The target was a family 2 glycosyl transferase from Orenia.

Target sequence: MDYNVKISLIISVYKSMNFLDLVLQSVGLQSYNNFEVIIAEDNDSDKMKEFINEQRKKYNFSIQHVSHPDIGVRKCKILNDAIKISQGQFLVFIDGDCILHKNFLREYAKYQKLNYCLYGRRVMLDEDITNILLETKDISQLSLLKLFRTNSSHLEEGIYLPWFRLNLRAKNVAIKGCNFGISKEDMYKINGFDEDYKNLTIGEDDDIKWRLKEAGIKFKSLRNKAVQYHLFHKRKDRSDIYEENFKLYQKKKSKNQYFCDNGLVKQ

Starting minibinder sequence: GDDDDEEIADMEQTLEDLEDFYTDLMALYHAGPNGPPRIRRRIRAMLRLLLGRIYTIRRALRNLGVVLPPFDPGFDVDKLDGD

Predicted starting complex, target first:
């Protein structure tokens, strides 16, 4: 069944054009065609602009680009900027290091529904397979079967089960900022991402989850449907940033401030 | 009705894909009997998961009147190998 919702696929990036190149290859293979791409760059680099211009020549889908000066990590702000220019009725958020299954967007289009936030999981690729993909620049090297001999993890998340009657429920709702979708109308009910959160952590996932719940939005898992593969990168210690954001999160929850002041529309 | 036929075809394609993946994964399991225990445990866990889903889809298709060829899982994946 062809579903006619227009999706705005919002891809958050910082500097990694080589990861984004692989991700856009997977977007070019999507079985669903009614979508646009919005690159939300938490930076303002001429190299990224040139790269995106070259990508526009390679693909048939629309690519929009929003950027802002690099004065510290402001992921929530750049994501709101992307929402404001989006033309789709339904928003899907991924990171610029997440390779998509060919039916990823079709599954979001199939299950999208007003008053529902949809979310999926990801396979965690190891460093070795990630390096192979970066060296070959060819996502056809990626297969779930090959991953069993690697140090990649969460391989169960890579099984594609489109059969709509076999519903694999997650035990707990766990939104990943790199794999969730929601109508633009519903995102405005909470005023989008809360831009008071600086840096990464909490603001792009945990904060969205409680605020959507308070706004009456329901959650539905697309586990084993909206499948993606996360490219390996080394993680920085973010414990100080996490603790600061967690205190802010607790303060906002204590006041039940689910419609944030510093969001899509400034209060 | 027409919706049932489309759903049956989708279920049949999913079943074929799962049985093919199960077969490939079983071959991988047998190709490395002395392989690292972590990898063998992971493959065996996935084989068990796949088998459960295969039987679920097969039961649903049979309840819809679809005649299916037999599926041989090879050996009893429920038996422990001493991981």
């Amino acid at each position: 069944m062809d579903y006619n919702v227009k999706i705005s696929l919002i891809i958050s990036v910082y500097k990694s054009m080589n990861f984004l190149d692989l991700v856009l290859q997977s977007v070019g293979l999507q079985s669903y065609n009614n979508f646009e791409v919005i690159i939300a760059e938490d930076n303002d680099s001429d190299k990224m602009k040139e790269f995106i211009n070259e990508q526009r020549k390679k693909y048939n889908f629309s690519i929009q680009h929003v950027s802002h000066p690099d004065i510290g990590v402001r992921k929530c702000k750049i994501l709101n900027d992307a929402i404001k220019i989006s033309q789709g009725q339904f928003l899907v958020f991924i990171d610029g290091d997440c390779i998509l299954h060919k039916n990823f967007l079709r599954e979001y289009a199939k299950y999208q529904k007003l008053n529902y936030c949809l979310y999926g999981r990801r396979v965690m690729l190891d460093e070795d397979i990630t390096n192979i993909l970066l060296e070959t620049k060819d996502i056809s090297q990626l297969s779930l079967l090959k991953l069993f001999r690697t140090n990649s993890s969460h391989l169960e998340e890579g099984i594609y089960l489109p059969w709509f009657r076999l519903n694999l429920r997650a035990k707990n709702v766990a939104i990943k900022g790199c794999n969730f979708g929601i109508s633009k109308e519903d995102m405005y009910k909470i005023n989008g991402f809360d831009e008071d959160y600086k840096n990464l952590t909490i603001g792009e996932d945990d904060d969205i989850k409680w605020r959507l719940k308070e706004a009456g939005i329901k959650f539905k898992s697309l586990r084993n449907k909206a499948v993606q593969y996360h490219l390996f990168h080394k993680r920085k210690d973010r414990s100080d940033i996490y603790e600061e954001n967690f205190k802010l999160y607790q303060k906002k929850k204590s006041k039940n401030q689910y419609f944030c002041d510093n969001g899509l529309v400034k209060q | 009705g027409d919706d049932d036929d489309e759903e049956i075809a989708d279920m049949e394609q999913t079943l074929e894909d799962l049985e093919d993946f199960y077969t490939d994964l079983m071959a991988l399991y047998h190709a490395g009997p002395n392989g690292p225990p972590r990898i063998r445990r992971r493959i065996r866990a996935m084989l068990r998961l796949l088998l459960g889903r295969i039987y679920t889809i097969r039961r649903a298709l049979r309840n819809l009147g679809v005649v299916l060829p037999p599926f041989d899982p090879g050996f009893d994946v429920d038996k422990l190998d001493g991981d």

All structures and binding effects described here were predicted by computation, and none was measured.

The first mutant combined E7F in the binder's first helix with A60S in its second. Glu7 had rested against the target's Arg165, and Ala60 against its Trp163. Together the mutations are expected to make little difference, so the starting design was retained. Phe7 lay against Trp163, while Ser60 had no lasting contact with the target. A gain at one position may have offset a loss at the other, or neither may have mattered much.

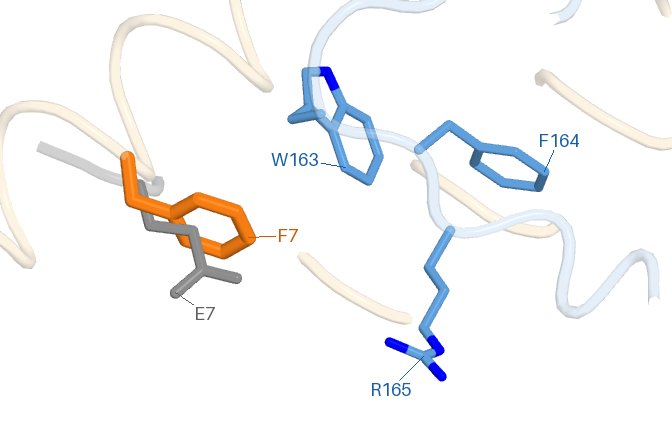
E7F is shown with the old side chain in gray, the new one in orange, and target residues Trp163, Phe164 and Arg165 in blue. These views use one predicted model apiece and draw its polar contacts as dashes; a bond that most other predictions lack is treated as absent in the text.

M46V changed a second-helix methionine that had nestled among the target's Phe148, Leu155, Glu156 and Ile159. This mutation is expected to hurt binding severely, and it was dropped. No reliable bound arrangement emerged, so valine's contacts could not be described. Methionine is long and flexible, and a short, branched replacement probably could not reach into the same largely nonpolar patch.

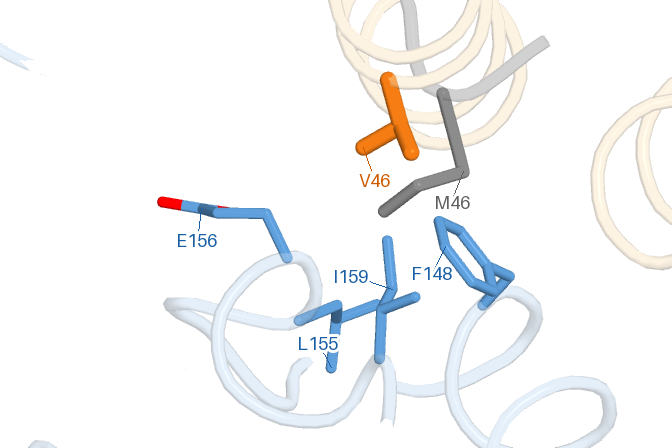
M46V is shown with target residues Phe148, Leu155, Glu156 and Ile159.

In the first helix, L28I replaced a leucine that had leaned on the target's Arg149. The swap is expected to hurt, and leucine stayed. Here too the binder could not be placed on the target with confidence. The two residues have the same size and similar hydrophobicity, so shape was the likely cause: isoleucine branches at the beta carbon, which restricts its packing and suits a helix less well.

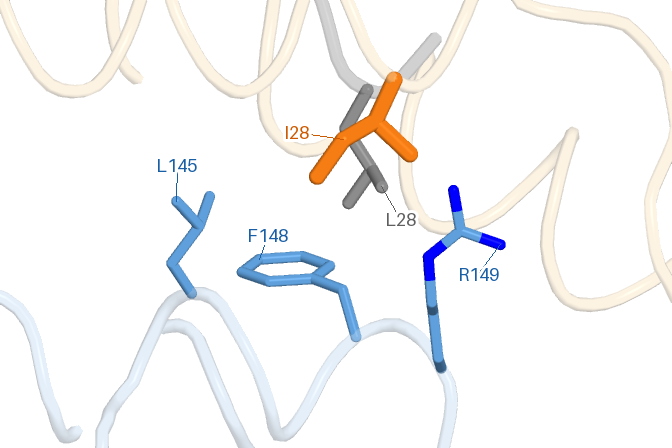
L28I appears beside the target's Leu145, Phe148 and Arg149.

The next mutant carried G32H and G35D in the loop between the helices, where neither glycine had kept a stable contact with the target. The pair is expected to help greatly, and both mutations were carried forward in the best design so far. His32 lay against the target's Arg149 and hydrogen-bonded to it, while Asp35 formed a salt bridge with the same arginine. The binder's Leu28 also gained contact with the target's Leu145. Giving a positively charged side chain polar and acidic partners plausibly explained the gain, and replacing flexible glycines may have steadied the loop. Neither mutation was tried alone, so the credit belonged to the pair.

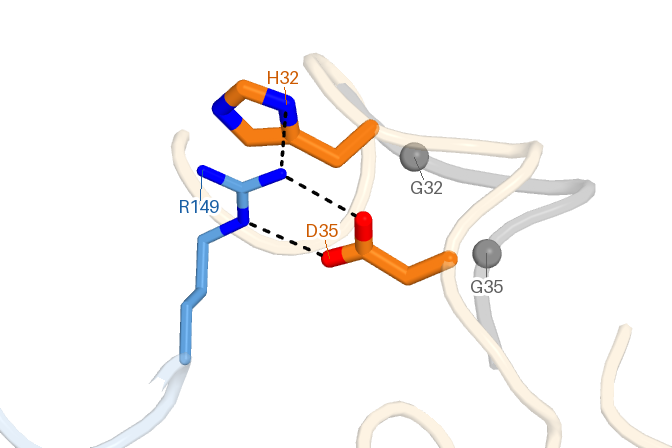
G32H and G35D are shown with the target's Arg149.

I57A shortened a second-helix residue that had touched the target's Trp163. It is expected to leave binding about the same, and it was not adopted. Alanine still reached Trp163, which suggested that the extra bulk of isoleucine contributed little.

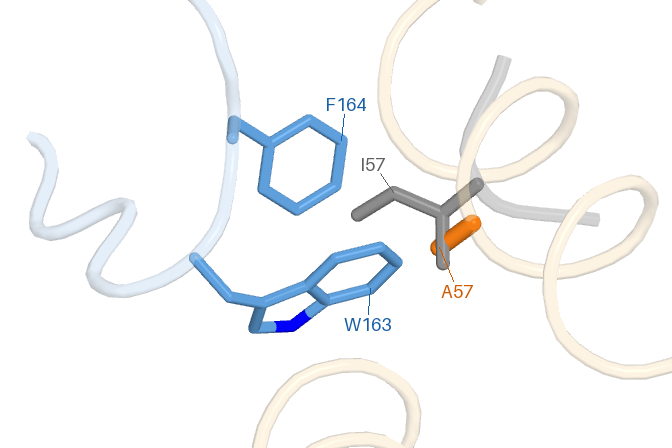
I57A is drawn alongside target residues Trp163 and Phe164.

D10L altered a first-helix aspartate that had no consistent partner on the target. This change is expected to help, and Leu10 joined His32 and Asp35 in the best design so far. The leucine settled against the target's Pro162 and Trp163, and the binder's Leu18 picked up the target's Phe164. Proline and tryptophan rings offer nonpolar surfaces, which leucine could probably cover without the cost of stripping water from a charged group.

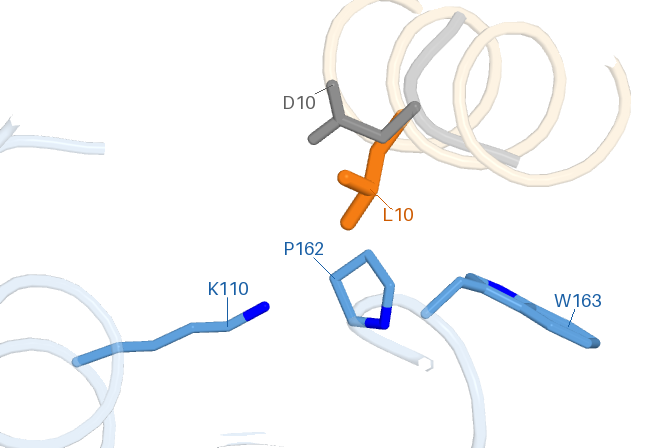
D10L is shown with the target's Lys110, Pro162 and Trp163.

R53L and I57V were made together in the second helix. Arg53 had lain along the target's Leu161 and Phe164, and Ile57 against its Trp163 and Phe164. The combination is expected neither to help nor to hurt, and it was set aside. Leu53 met the target's Leu161, Leu166 and Leu168, while Val57 kept Trp163. Elsewhere the binder gained contacts, including a salt bridge from Glu7 to the target's Arg165, but lost others, including those of Leu18 and Thr56 with Phe164. The interface appeared to have traded one set of interactions for another of similar worth.

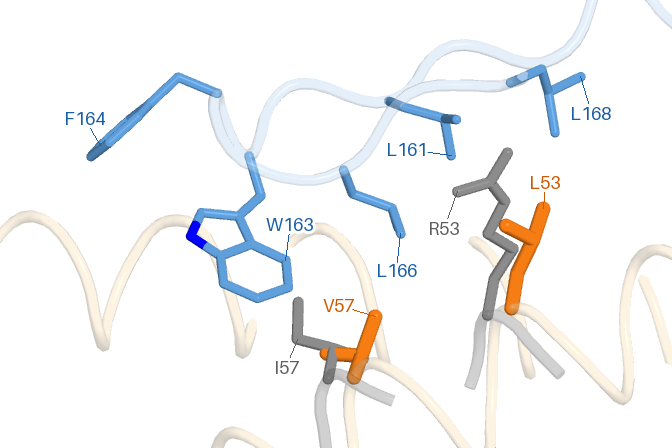
R53L and I57V appear with target residues Leu161, Trp163, Phe164, Leu166 and Leu168.

Another mutant paired D35P in the loop with L49A in the second helix. Asp35 had formed the salt bridge to the target's Arg149, whereas Leu49 had only grazed its Ile159. These mutations are expected to hurt badly, and neither was kept. The modelled complex was too uncertain to give contacts. Proline cannot form a salt bridge and constrains the backbone, making D35P the likelier cause, although a cost from L49A could not be excluded.

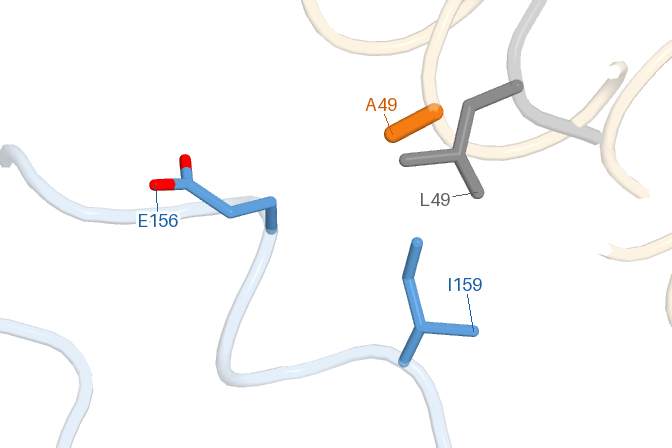
L49A is shown near the target's Glu156 and Ile159.

L10D restored the first-helix aspartate, and I43R accompanied it in the second helix. Leu10 had covered the target's Pro162 and Trp163, and Ile43 had pressed against its Phe148. The pair is expected to hurt a great deal, so the best design so far stood. Asp10 made no stable contact, while Arg43 stayed against Phe148 and hydrogen-bonded to its backbone. The target's Arg149 lost its hydrogen bond with the binder's His32 and its contact with the binder's Ile39. Undoing D10L probably explained part of the decline, and a long, charged residue at position 43 may have added to it by disturbing the region around Arg149.

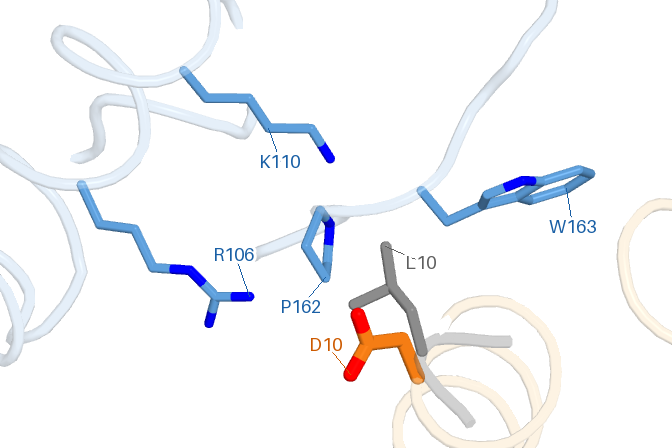
L10D is drawn with target residues Arg106, Lys110, Pro162 and Trp163.

R42A trimmed a second-helix arginine that had hydrogen-bonded to the target backbone at Phe148, Thr150 and Ser152 and rested against Phe148 and Leu155. The mutation is expected to hurt, and arginine was retained. Alanine merely brushed Phe148. Arginine can donate hydrogen bonds to backbone carbonyls with its tip while its stem lies on nonpolar neighbors, and the loss of both roles was the likely reason.

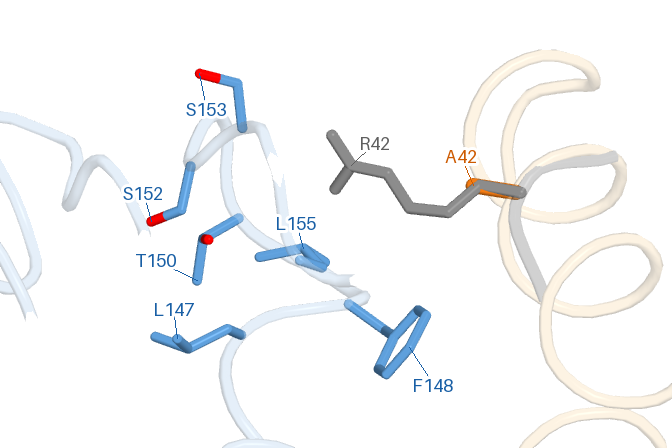
R42A is shown among the target's Leu147, Phe148, Thr150, Ser152, Ser153 and Leu155.

D24L and L28V lay one turn apart on the first helix. Asp24 had touched the target's Leu145, and Leu28 both Leu145 and Arg149. Together they are expected to hurt severely, and both were discarded. The new residues kept the same partners, so the local contacts did not explain the result. Farther away, the binder's Leu18 and Ala60 lost the target's Phe164 and Trp163, respectively. Valine is beta-branched like the isoleucine tried earlier at position 28, hinting at a shared problem of shape, but D24L may also have contributed.

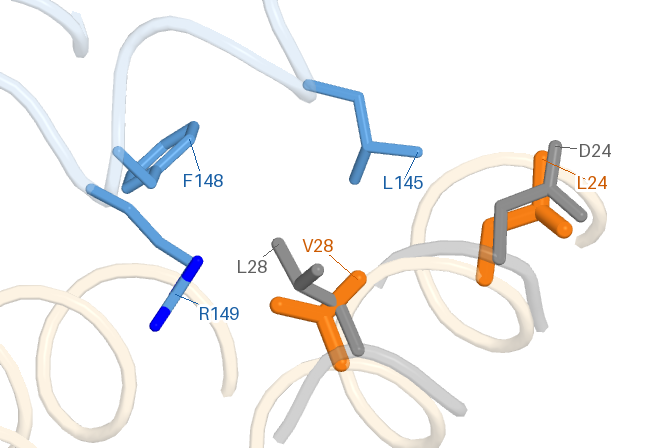
L28V and D24L appear with target residues Leu145, Phe148 and Arg149.

In the same stretch of helix, D24R was combined with L25F. Both original residues had contacted the target's Leu145, and Leu25 had also met its Phe148. This combination is expected to hurt, and it was not carried forward. Arg24 and Phe25 preserved those contacts, but the binder's Phe21 came away from Leu145 and Phe148, and its Met46 from the target's Glu156. The larger side chains may have crowded their neighbors, though bulk could not be separated from the charge reversal at position 24.

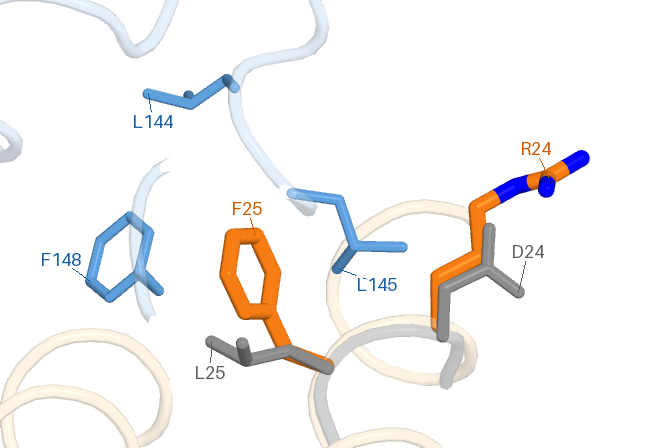
L25F and D24R are shown beside the target's Leu144, Leu145 and Phe148.

The next mutant brought L49D and I57V together in the second helix. Leu49 had made only glancing contact with the target's Ile159, while Ile57 had sat against its Trp163 and Phe164. The changes are expected to hurt, and the best design so far was unchanged. Asp49 found no regular partner, Val57 touched the target's Trp163 and Leu166, and the binder's Leu50 lost Ile159. Since position 57 had tolerated alanine, and valine in another pairing, suspicion fell on L49D. Aspartate favors helices less than leucine does, and it would have put a charge near a nonpolar surface.

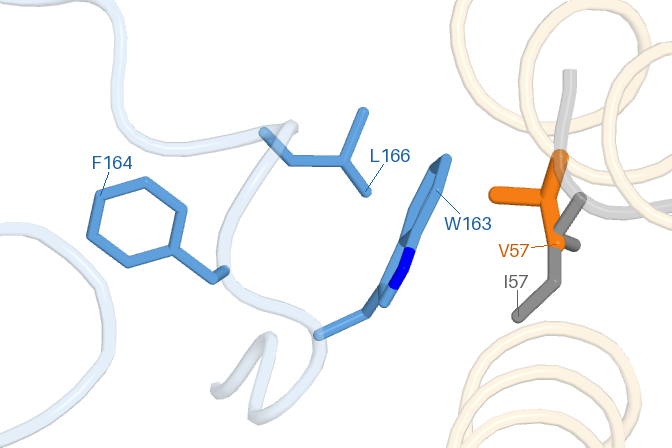
I57V is drawn with target residues Trp163, Phe164 and Leu166.

M11Q and L28Q placed glutamines in the first helix, where Met11 had rested on the target's Trp163 and Leu28 on its Leu145 and Arg149. The two are expected to hurt, and neither was adopted. Gln11 and Gln28 hydrogen-bonded to the backbones of Trp163 and Leu145, respectively, and still lay against Trp163 and Arg149. The binder's Glu7 gained a salt bridge to the target's Lys110 but lost its hydrogen bond to Trp163, and the binder's Leu10 also left that tryptophan. The new polar interactions apparently did not repay the lost nonpolar packing, though each mutation's share remained unknown.

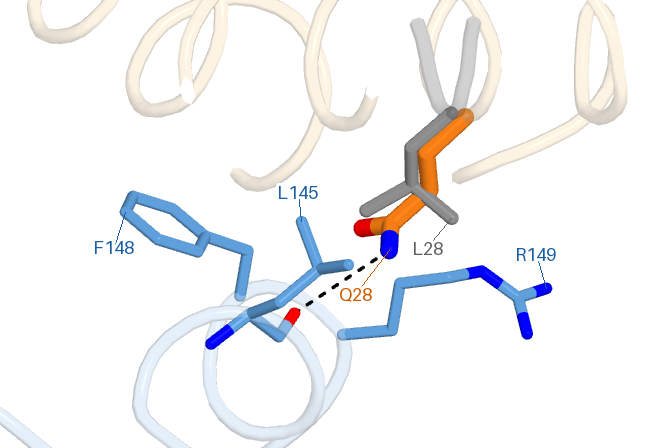
L28Q is shown with the target's Leu145, Phe148 and Arg149.

L25A shortened the first-helix leucine that had sat against the target's Leu145 and Phe148. Little change in binding is expected, and leucine was kept. Alanine only skimmed those residues, but the binder's Leu28 reached Phe148, its Met46 met the target's Leu155, and its Arg42 hydrogen-bonded to the target backbone at Leu147. Neighbors seemed able to compensate for a smaller side chain here, whereas the earlier phenylalanine may have left them too little room.

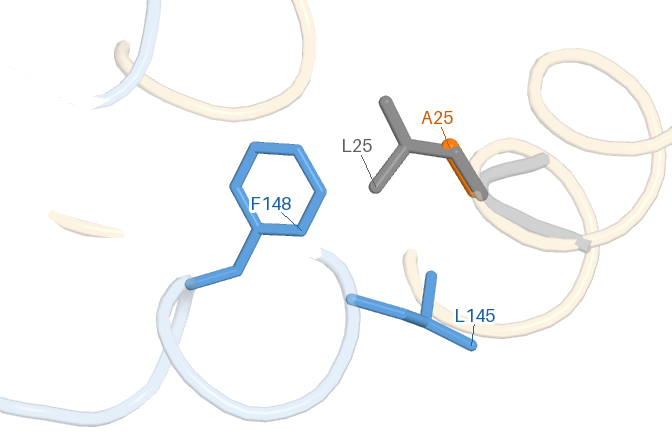
L25A appears next to target residues Leu145 and Phe148.

The best design overall carried D10L, G32H and G35D. It was predicted to bind far better than the starting design, and its interface was modelled with confidence.

Final sequence: GDDDDEEIALMEQTLEDLEDFYTDLMALYHAHPNDPPRIRRRIRAMLRLLLGRIYTIRRALRNLGVVLPPFDPGFDVDKLDGD

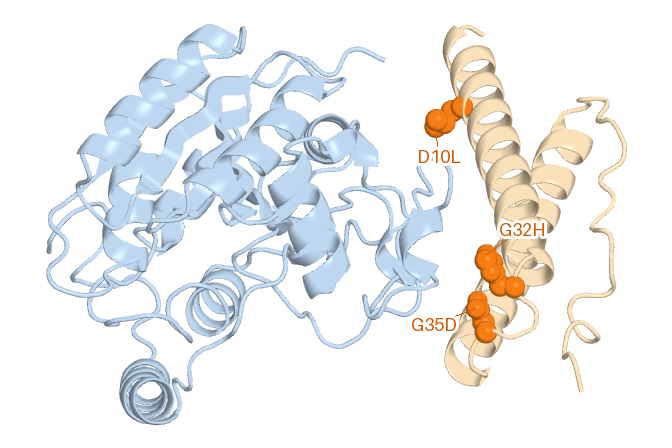
The final complex is shown with the target in pale blue, the binder in pale orange, and the side chains changed by D10L, G32H and G35D as orange spheres.

Taken together, the predictions favored a binder that covered the target's nonpolar surface, from Leu145 and Phe148 to Pro162 and Trp163, and supplied polar partners around Arg149. On the binder, that meant a long, flexible methionine at position 46, leucines at 10 and 28, and an arginine at 42 to reach the target backbone. The largest predicted gain came from His32 and Asp35 together, both engaging the target's Arg149. Binder positions 25 and 57 were more forgiving, as each accepted alanine.

The predictions disfavored beta-branched residues at binder positions 28 and 46, alanine at 42 and aspartate at 10. With less certainty, because they were tried only in pairs, they also argued against proline at 35, arginine at 43, aspartate at 49, glutamines at 11 and 28, and larger side chains at 24 and 25. Across the target's nonpolar patches, they generally favored a well-fitting hydrophobic side chain over a polar replacement, even one that added a hydrogen bond.